Biochemist: The target is a DUF192 domain-containing protein from Pseudomonadota, possibly just one domain of it.

Target sequence: MNKTLVGALIGLAISAAVWAQNAMPTMELTAGFYRIEAEVAATDPNRQLGLMNRKAMPTQHGMLFVFTQNNTHCMWMRNTLLPLSVAFMDEEGKIINIEDMQPQTEDNHCARRPARFALEMNLGWFAQRGIKPGMKLNGIEKAPRPQ

Starting minibinder, 71 residues: MKEWIQQIIVYGFHIREFKFRVRENEDGSLTATLLSSDTDDVDVLVQMTSPDGRRVRLYFRDGEARAEYID

Modelled complex:
């Protein structure tokens, strides 16, 4: 029996388990006819982590922040490498405002009115698709309850 | 006399929460007072809509809070 082969199998299993423990759940959203695969940040640790240290993200992928309170939430990009746009949304998934965010900057990008959700996509994603404040994202009702 | 409590929550490496009292003075200007924060290492610069629909800029840096109408 090859001891190297046994060691490789054990190593793979350990790596998979650790990776699965840190994965965020995903869900599907739509904006108009565009489909979005969103990682969901619905806990304090996941909202704090965000897309920090990510070097790339597929075009139709993003992150949905689910907040515990309807409030003025702000994003900053000090530890974020990706250029992003954020859409802040009310409790019904209606877009309040959209902000373009440059990587590794300390500007605050805030909801203009109290928001329950924020969706981060690659920079320019909303504008390139004609998605504007006042439009509603579909699928928001399936978001997990925030903690 | 118009007055409200403005909570600001900043998401990044640390989640930071600030509360301000924003008060309209008799001359129509605004005064901002920091009521609480859990950090001294995050500046705040926010443009938002006040409860009565006015556009407001709120600023906090180095212990100084300011607010002004910008509409």

Where is the site?

Structural biologist: It centres on the target strand from His73 to Trp76, with helix residues Asp44, Arg47 and Gln48 and a loop spanning Asn108 to Arg113. Every structure and outcome here is a computed prediction, with no binding measured.

Biochemist: Each mutant is built on the best binder so far, the reference, and compared with it. What about isoleucine 9 to tyrosine with phenylalanine 13 to tyrosine?

Structural biologist: Ile9, in the binder's first strand, pairs its backbone with target Thr72 and Cys74. Loop residue Phe13 meets target Met52 and Gln48. The modelled interaction gets weaker, with no reliable placement of the binder to show which swap matters.

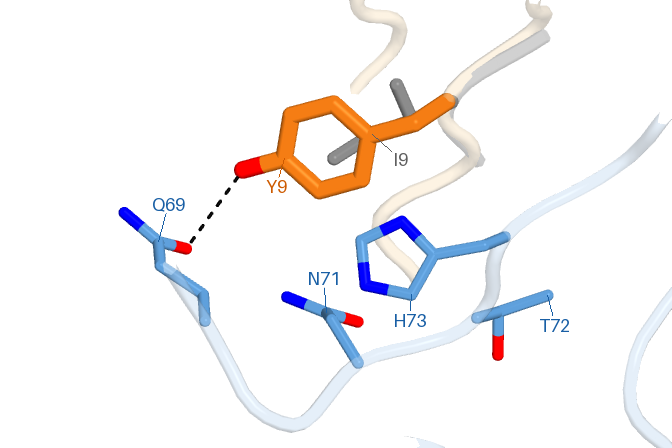
Isoleucine 9 to tyrosine near target Thr72 and His73, with the old side chain gray, the new orange and target residues blue. These views use one predicted model apiece and draw its polar contacts as dashes; the text goes by what most predictions agree on, which may be fewer bonds.

Biochemist: And tyrosine 11 to leucine with valine 44 to asparagine?

Structural biologist: Tyr11, in the first strand, nestles against target Arg47, Phe67, His73 and Met75. Val44, in the fourth, grazes target Asn108. The pair is predicted to weaken binding and leaves the pose uncertain. Leucine may fill the ring's space poorly.

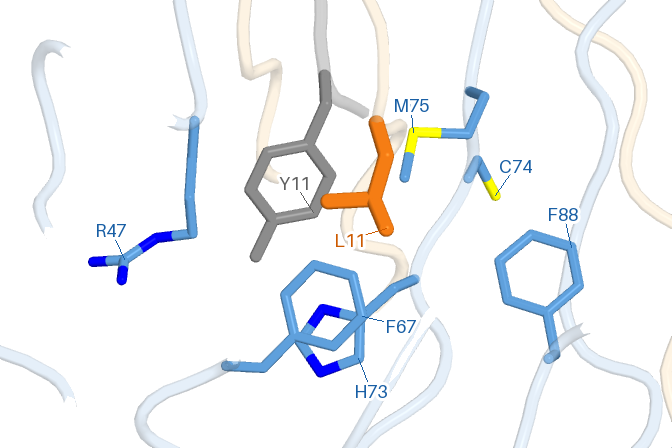
Tyrosine 11 to leucine, overlaid on the reference pose, among target Arg47, Phe67 and His73.

Biochemist: Glycine 12 to alanine with valine 44 to leucine?

Structural biologist: Loop residue Gly12 brushes target Gln48 and Trp76, as Val44 does Asn108. Predicted binding weakens, and no dependable arrangement emerges. The loop may need backbone angles that glycine adopts easily, though neither swap is isolated.

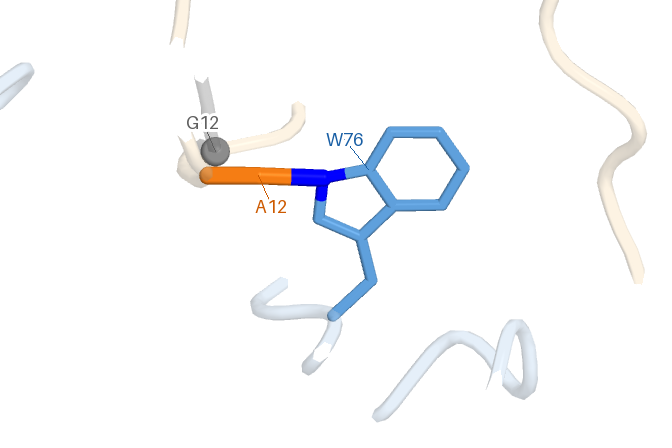
Glycine 12 to alanine beside target Trp76.

Biochemist: What of phenylalanine 13 to threonine with valine 46 to tryptophan?

Structural biologist: Phe13 rests on target Met52, and fourth-strand Val46 on target Cys110. The modelled interaction weakens, with the new contacts unresolved. Threonine may cover the methionine poorly, or tryptophan may crowd the cysteine.

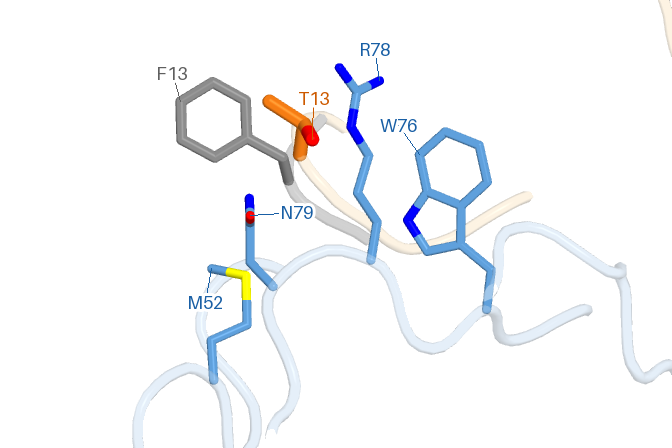
Phenylalanine 13 to threonine near target Met52, Trp76 and Asn79.

Biochemist: Isoleucine 9 to histidine with histidine 14 to serine?

Structural biologist: Ile9 hydrogen-bonds to the target's backbone, while loop residue His14 just reaches target Gln48. Together the swaps are predicted to weaken binding. The docking is too uncertain to suggest why.

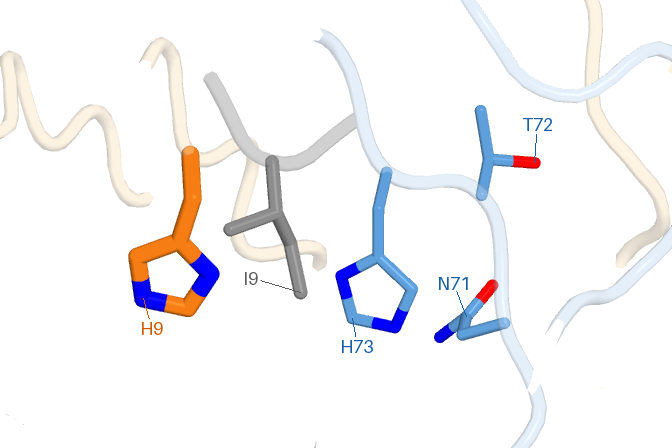
Isoleucine 9 to histidine beside target Asn71, Thr72 and His73.

Biochemist: How about valine 10 to proline with leucine 45 to proline?

Structural biologist: Both sit in strands, Val10 against target Cys74 and Leu45 lightly against target Asn108. The modelled interaction gets weaker, without a trustworthy pose. Proline lacks an amide hydrogen and restricts the backbone, so it plausibly disturbs either strand.

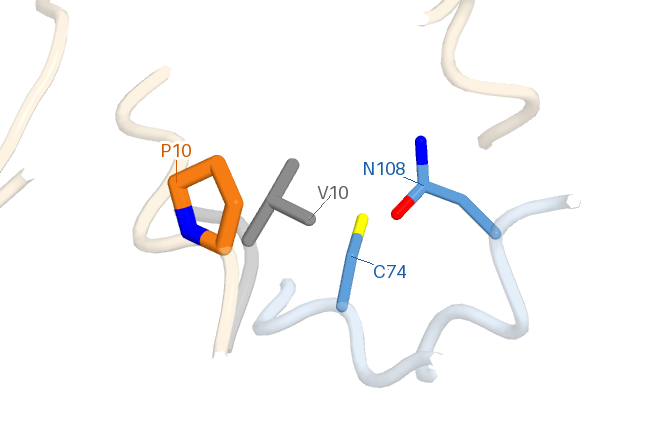
Valine 10 to proline near target Cys74 and Asn108.

Biochemist: Glutamine 7 to tryptophan with tyrosine 11 to phenylalanine?

Structural biologist: Along the first strand, Gln7 hydrogen-bonds to target Asn71, and Tyr11 to target His73. Binding is predicted to weaken, and the binder's position becomes unclear. Losing either the glutamine amide or the tyrosine hydroxyl could cost a hydrogen bond.

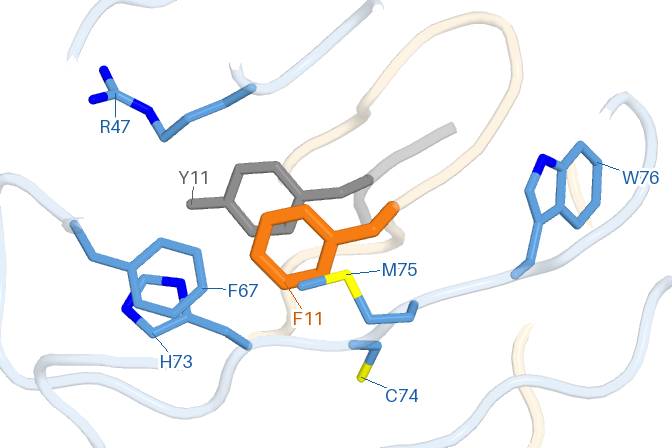
Tyrosine 11 to phenylalanine, overlaid on the reference pose, near target Arg47, Phe67 and His73.

Biochemist: And valine 10 to tryptophan?

Structural biologist: Val10 lies against target Cys74. This swap alone weakens the modelled interaction, leaving no reliable complex. A bulky indole probably fits poorly where the binder and target strands meet.

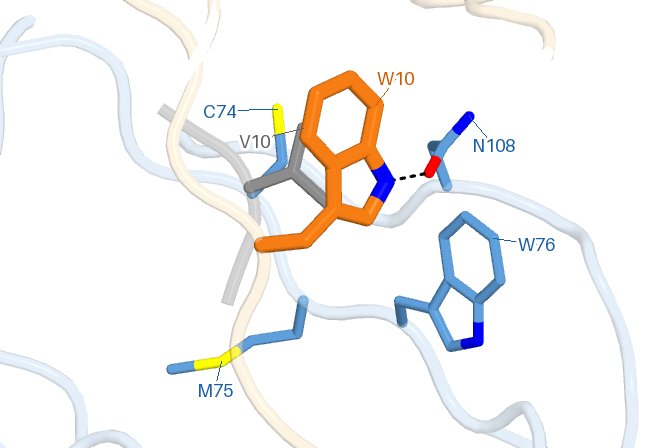
Valine 10 to tryptophan near target Cys74, Trp76 and Asn108.

Biochemist: Glycine 12 to tyrosine with valine 42 to methionine?

Structural biologist: Gly12 skims target Gln48 and Trp76, and Val42, in another loop, leans on that tryptophan. Predicted binding is weaker and the pose doubtful. As with alanine, a side chain at position 12 may strain the loop, but methionine could also contribute.

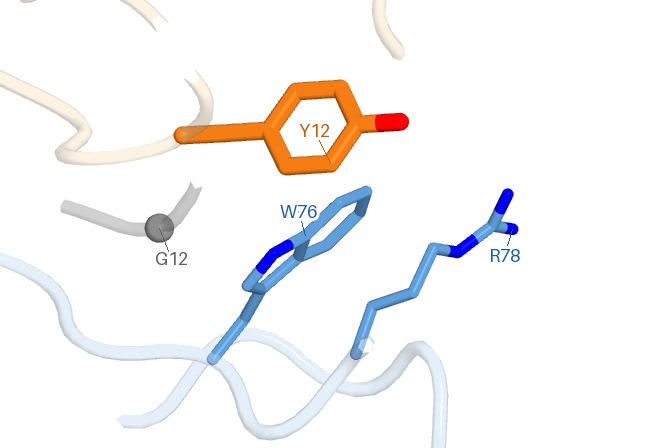
Glycine 12 to tyrosine near target Trp76 and Arg78.

Biochemist: What does threonine 49 to lysine do?

Structural biologist: Thr49, in the fourth strand, pairs its backbone with target Arg112 and touches Arg113. Lysine is predicted to weaken binding. Its contacts cannot be assigned, but repulsion between its positive charge and those arginines is a reasonable inference.

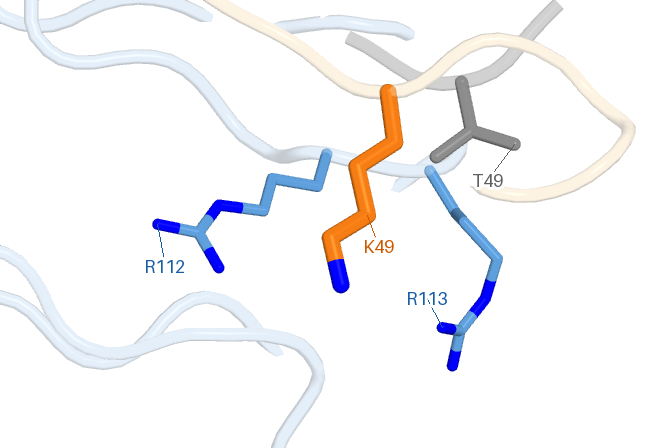
Threonine 49 to lysine beside target Arg112 and Arg113.

Biochemist: Valine 42 to tyrosine with valine 44 to asparagine?

Structural biologist: Val42 contacts target Trp76, and Val44 lies at the edge of target Asn108. The modelled interaction gets weaker, with no settled placement. Tyrosine may be too large, or asparagine may support the strand less well than valine.

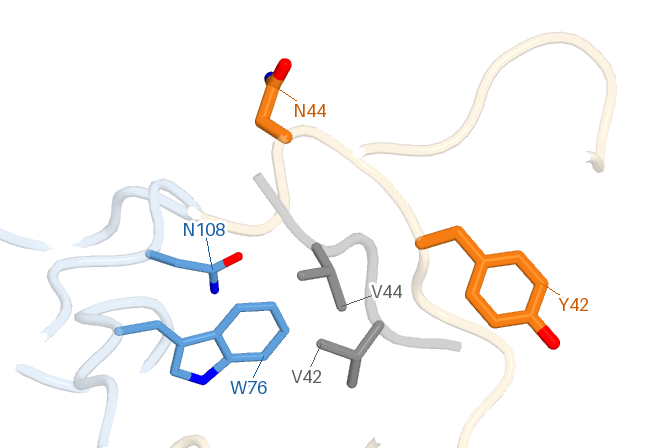
Valine 42 to tyrosine and valine 44 to asparagine, overlaid on the reference pose, near target Trp76 and Asn108.

Biochemist: Isoleucine 9 to arginine with histidine 14 to proline?

Structural biologist: Ile9 pairs with the backbone of target Thr72 and Cys74, and His14 grazes target Gln48. The modelled interaction gets much stronger, and this mutant becomes the reference.

Arg9 keeps the pairing and adds a salt bridge to target Asp44, despite the nearby positive charge of target Arg47. Pro14 still only grazes Gln48. Binder Val10 now reaches target Asn108, binder Ile8 leaves target Thr72, and the backbone hydrogen bond to Gln48 passes from binder Phe13 to Ile15. Arginine offers a long, positively charged side chain that tyrosine and histidine do not, and proline may stiffen the loop. Either could explain the gain.

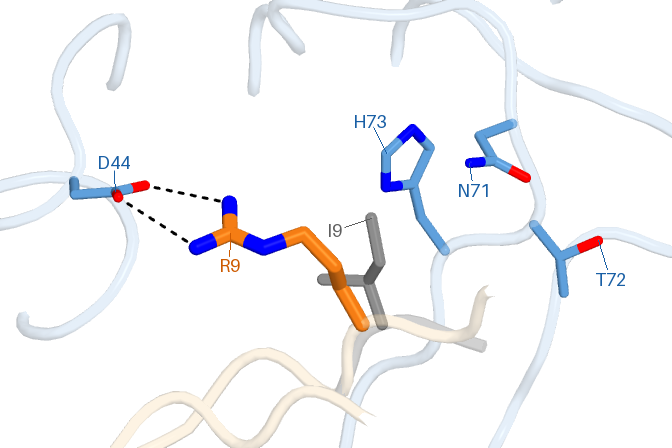
Isoleucine 9 to arginine with target Asp44, Thr72 and His73.

Biochemist: What about arginine 16 to methionine with methionine 48 to serine?

Structural biologist: Arg16, in the second strand, lies on target Trp76. Met48, in the fourth, brushes target Thr72, Ala111 and Arg112. The pair is predicted to weaken binding. Met16 keeps the tryptophan contact, but Ser48 brushes only Thr72, and binder Thr49 loses its backbone bond to Arg112. That end of the strand may have loosened.

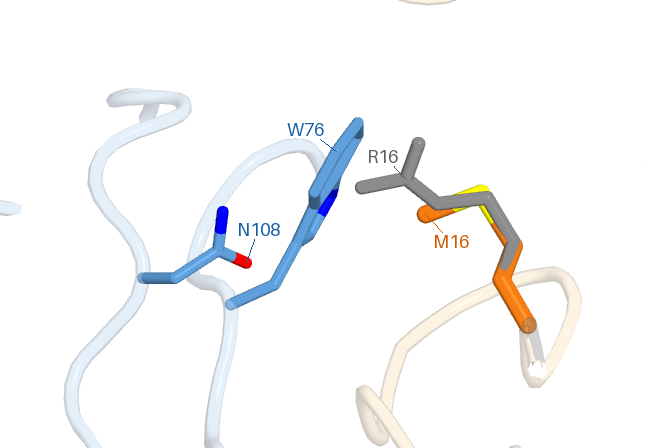
Arginine 16 to methionine near target Trp76 and Asn108.

Biochemist: Phenylalanine 13 to leucine with isoleucine 15 to lysine?

Structural biologist: Phe13 covers target Gln48 and Met52. Ile15, in the same loop, sits against target Asp44 and Gln48. The modelled interaction gets much weaker.

Leu13 keeps its neighbours and adds a backbone hydrogen bond to target Asn79. Lys15 forms a salt bridge with Asp44, while the backbone bond to Gln48 shifts to binder Gly12. These contacts do not explain so large a loss, a reminder that a new salt bridge guarantees nothing.

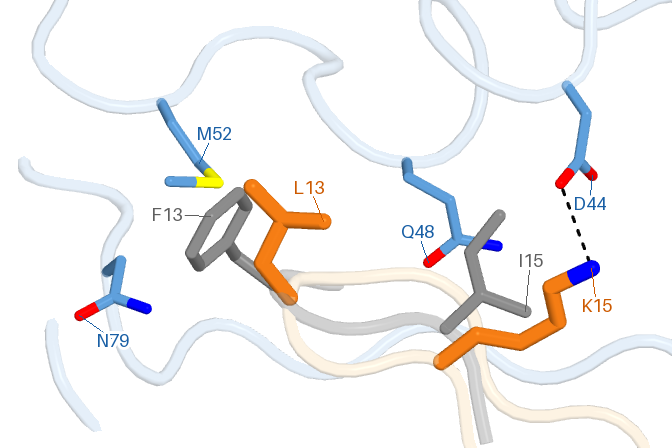
Phenylalanine 13 to leucine and isoleucine 15 to lysine near target Asp44, Gln48, Met52 and Asn79.

Biochemist: Arginine 16 to lysine with valine 46 to isoleucine?

Structural biologist: Arg16 touches target Trp76, and Val46 meets target Cys74, Asn108 and Cys110. Predicted binding is about the same, so the reference stays. Lys16 retains Trp76 and Ile46 retains only Cys110, suggesting that these similar side chains preserve enough packing.

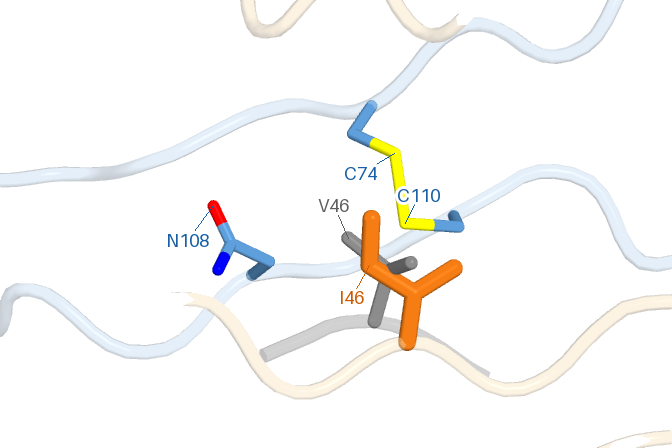
Valine 46 to isoleucine near target Cys74, Asn108 and Cys110.

Biochemist: And valine 10 to tyrosine?

Structural biologist: In this reference, Val10 is tucked among target Cys74, Trp76 and Asn108. Tyrosine is predicted to weaken binding greatly, and the binder has no convincing position. Taken with the tryptophan mutant, this suggests too little room for an aromatic ring.

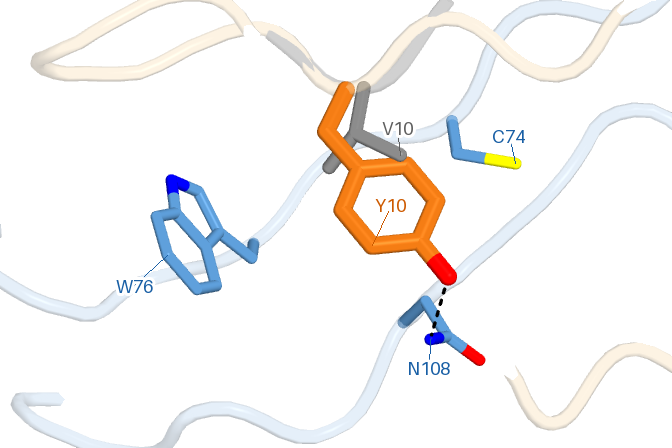
Valine 10 to tyrosine among target Cys74, Trp76 and Asn108.

Biochemist: Phenylalanine 13 to histidine?

Structural biologist: Phe13 rests against target Gln48 and Met52. The modelled interaction is essentially unchanged, and phenylalanine stays. His13 touches the same residues, so a more polar flat ring apparently serves too.

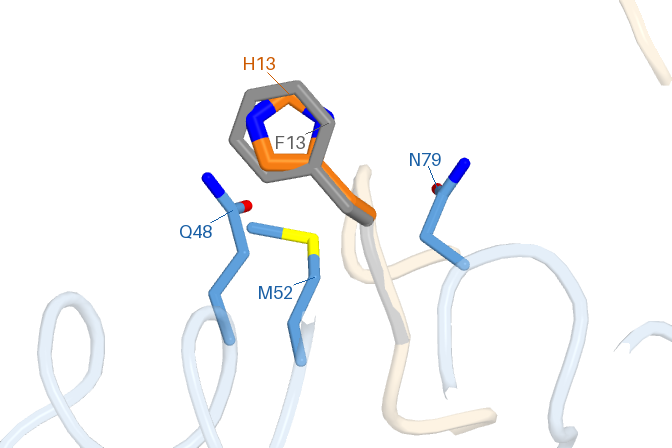
Phenylalanine 13 to histidine beside target Gln48 and Met52.

Biochemist: Valine 44 to leucine with threonine 49 to aspartate?

Structural biologist: Val44 skims target Asn108, and Thr49 hydrogen-bonds to the backbone of target Arg112. The swaps are predicted to strengthen binding, and both enter the reference.

Asp49 keeps the backbone pairing and forms salt bridges with target Arg112 and Arg113, while Leu44 remains peripheral. Binder Val10 loses contact with target Cys74 and Asn108, and binder Tyr11 loses its backbone bond to target Trp76. Charge matching probably outweighs those losses, which fits the lysine result, although leucine's share is not isolated.

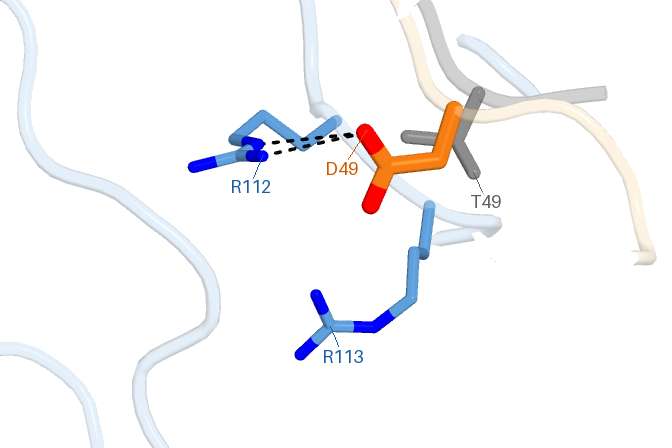
Threonine 49 to aspartate beside target Arg112 and Arg113.

Biochemist: What about aspartate 38 to asparagine?

Structural biologist: Asp38 sits in a binder loop with no lasting target contact. The modelled interaction gets stronger, and the swap is kept. Asn38 makes no steady contact either, though binder Val10 regains target Cys74. The contacts offer no direct explanation, so removing the charge may act indirectly.

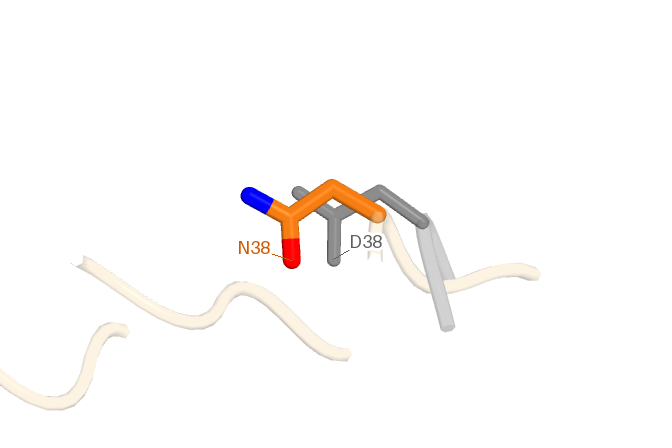
Aspartate 38 to asparagine, with no target residue close enough to draw.

Biochemist: Which design ranks highest overall?

Structural biologist: That last mutant, carrying Arg9, Pro14, Asn38, Leu44 and Asp49. Its modelled interaction is much stronger than the starting design's, and its interface is predicted with confidence.

Its sequence: MKEWIQQIRVYGFPIREFKFRVRENEDGSLTATLLSSNTDDVDLLVQMDSPDGRRVRLYFRDGEARAEYID

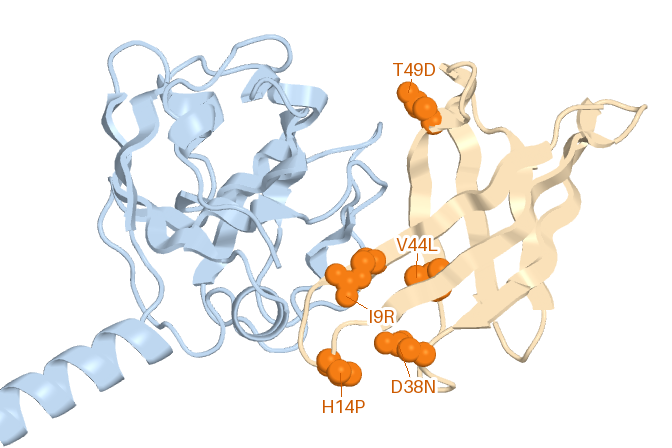
The final complex, with the target pale blue, the binder pale orange and side chains that differ from the start as orange spheres.

Biochemist: So what does this target want from a binder?

Structural biologist: The predictions favor a first strand that pairs, through binder positions 9 and 11, with the backbone of target Thr72, Cys74 and Trp76. Along it, they favor arginine at 9 reaching target Asp44, compact valine at 10, and tyrosine at 11 against target Arg47, Phe67 and His73.

In the following binder loop, they favor glycine at 12, phenylalanine or histidine at 13 over target Met52, proline at 14 and isoleucine at 15. Elsewhere, they favor arginine or lysine at 16 against target Trp76, valine or isoleucine at 46 against target Cys110, and aspartate at 49 facing target Arg112 and Arg113. Asparagine is preferred to aspartate at 38, away from the interface.

Many of these preferences rest on paired swaps, as does the warning against prolines in strands. The clearest things to avoid, each predicted to weaken binding on its own, are a large aromatic side chain at binder position 10 and lysine at 49.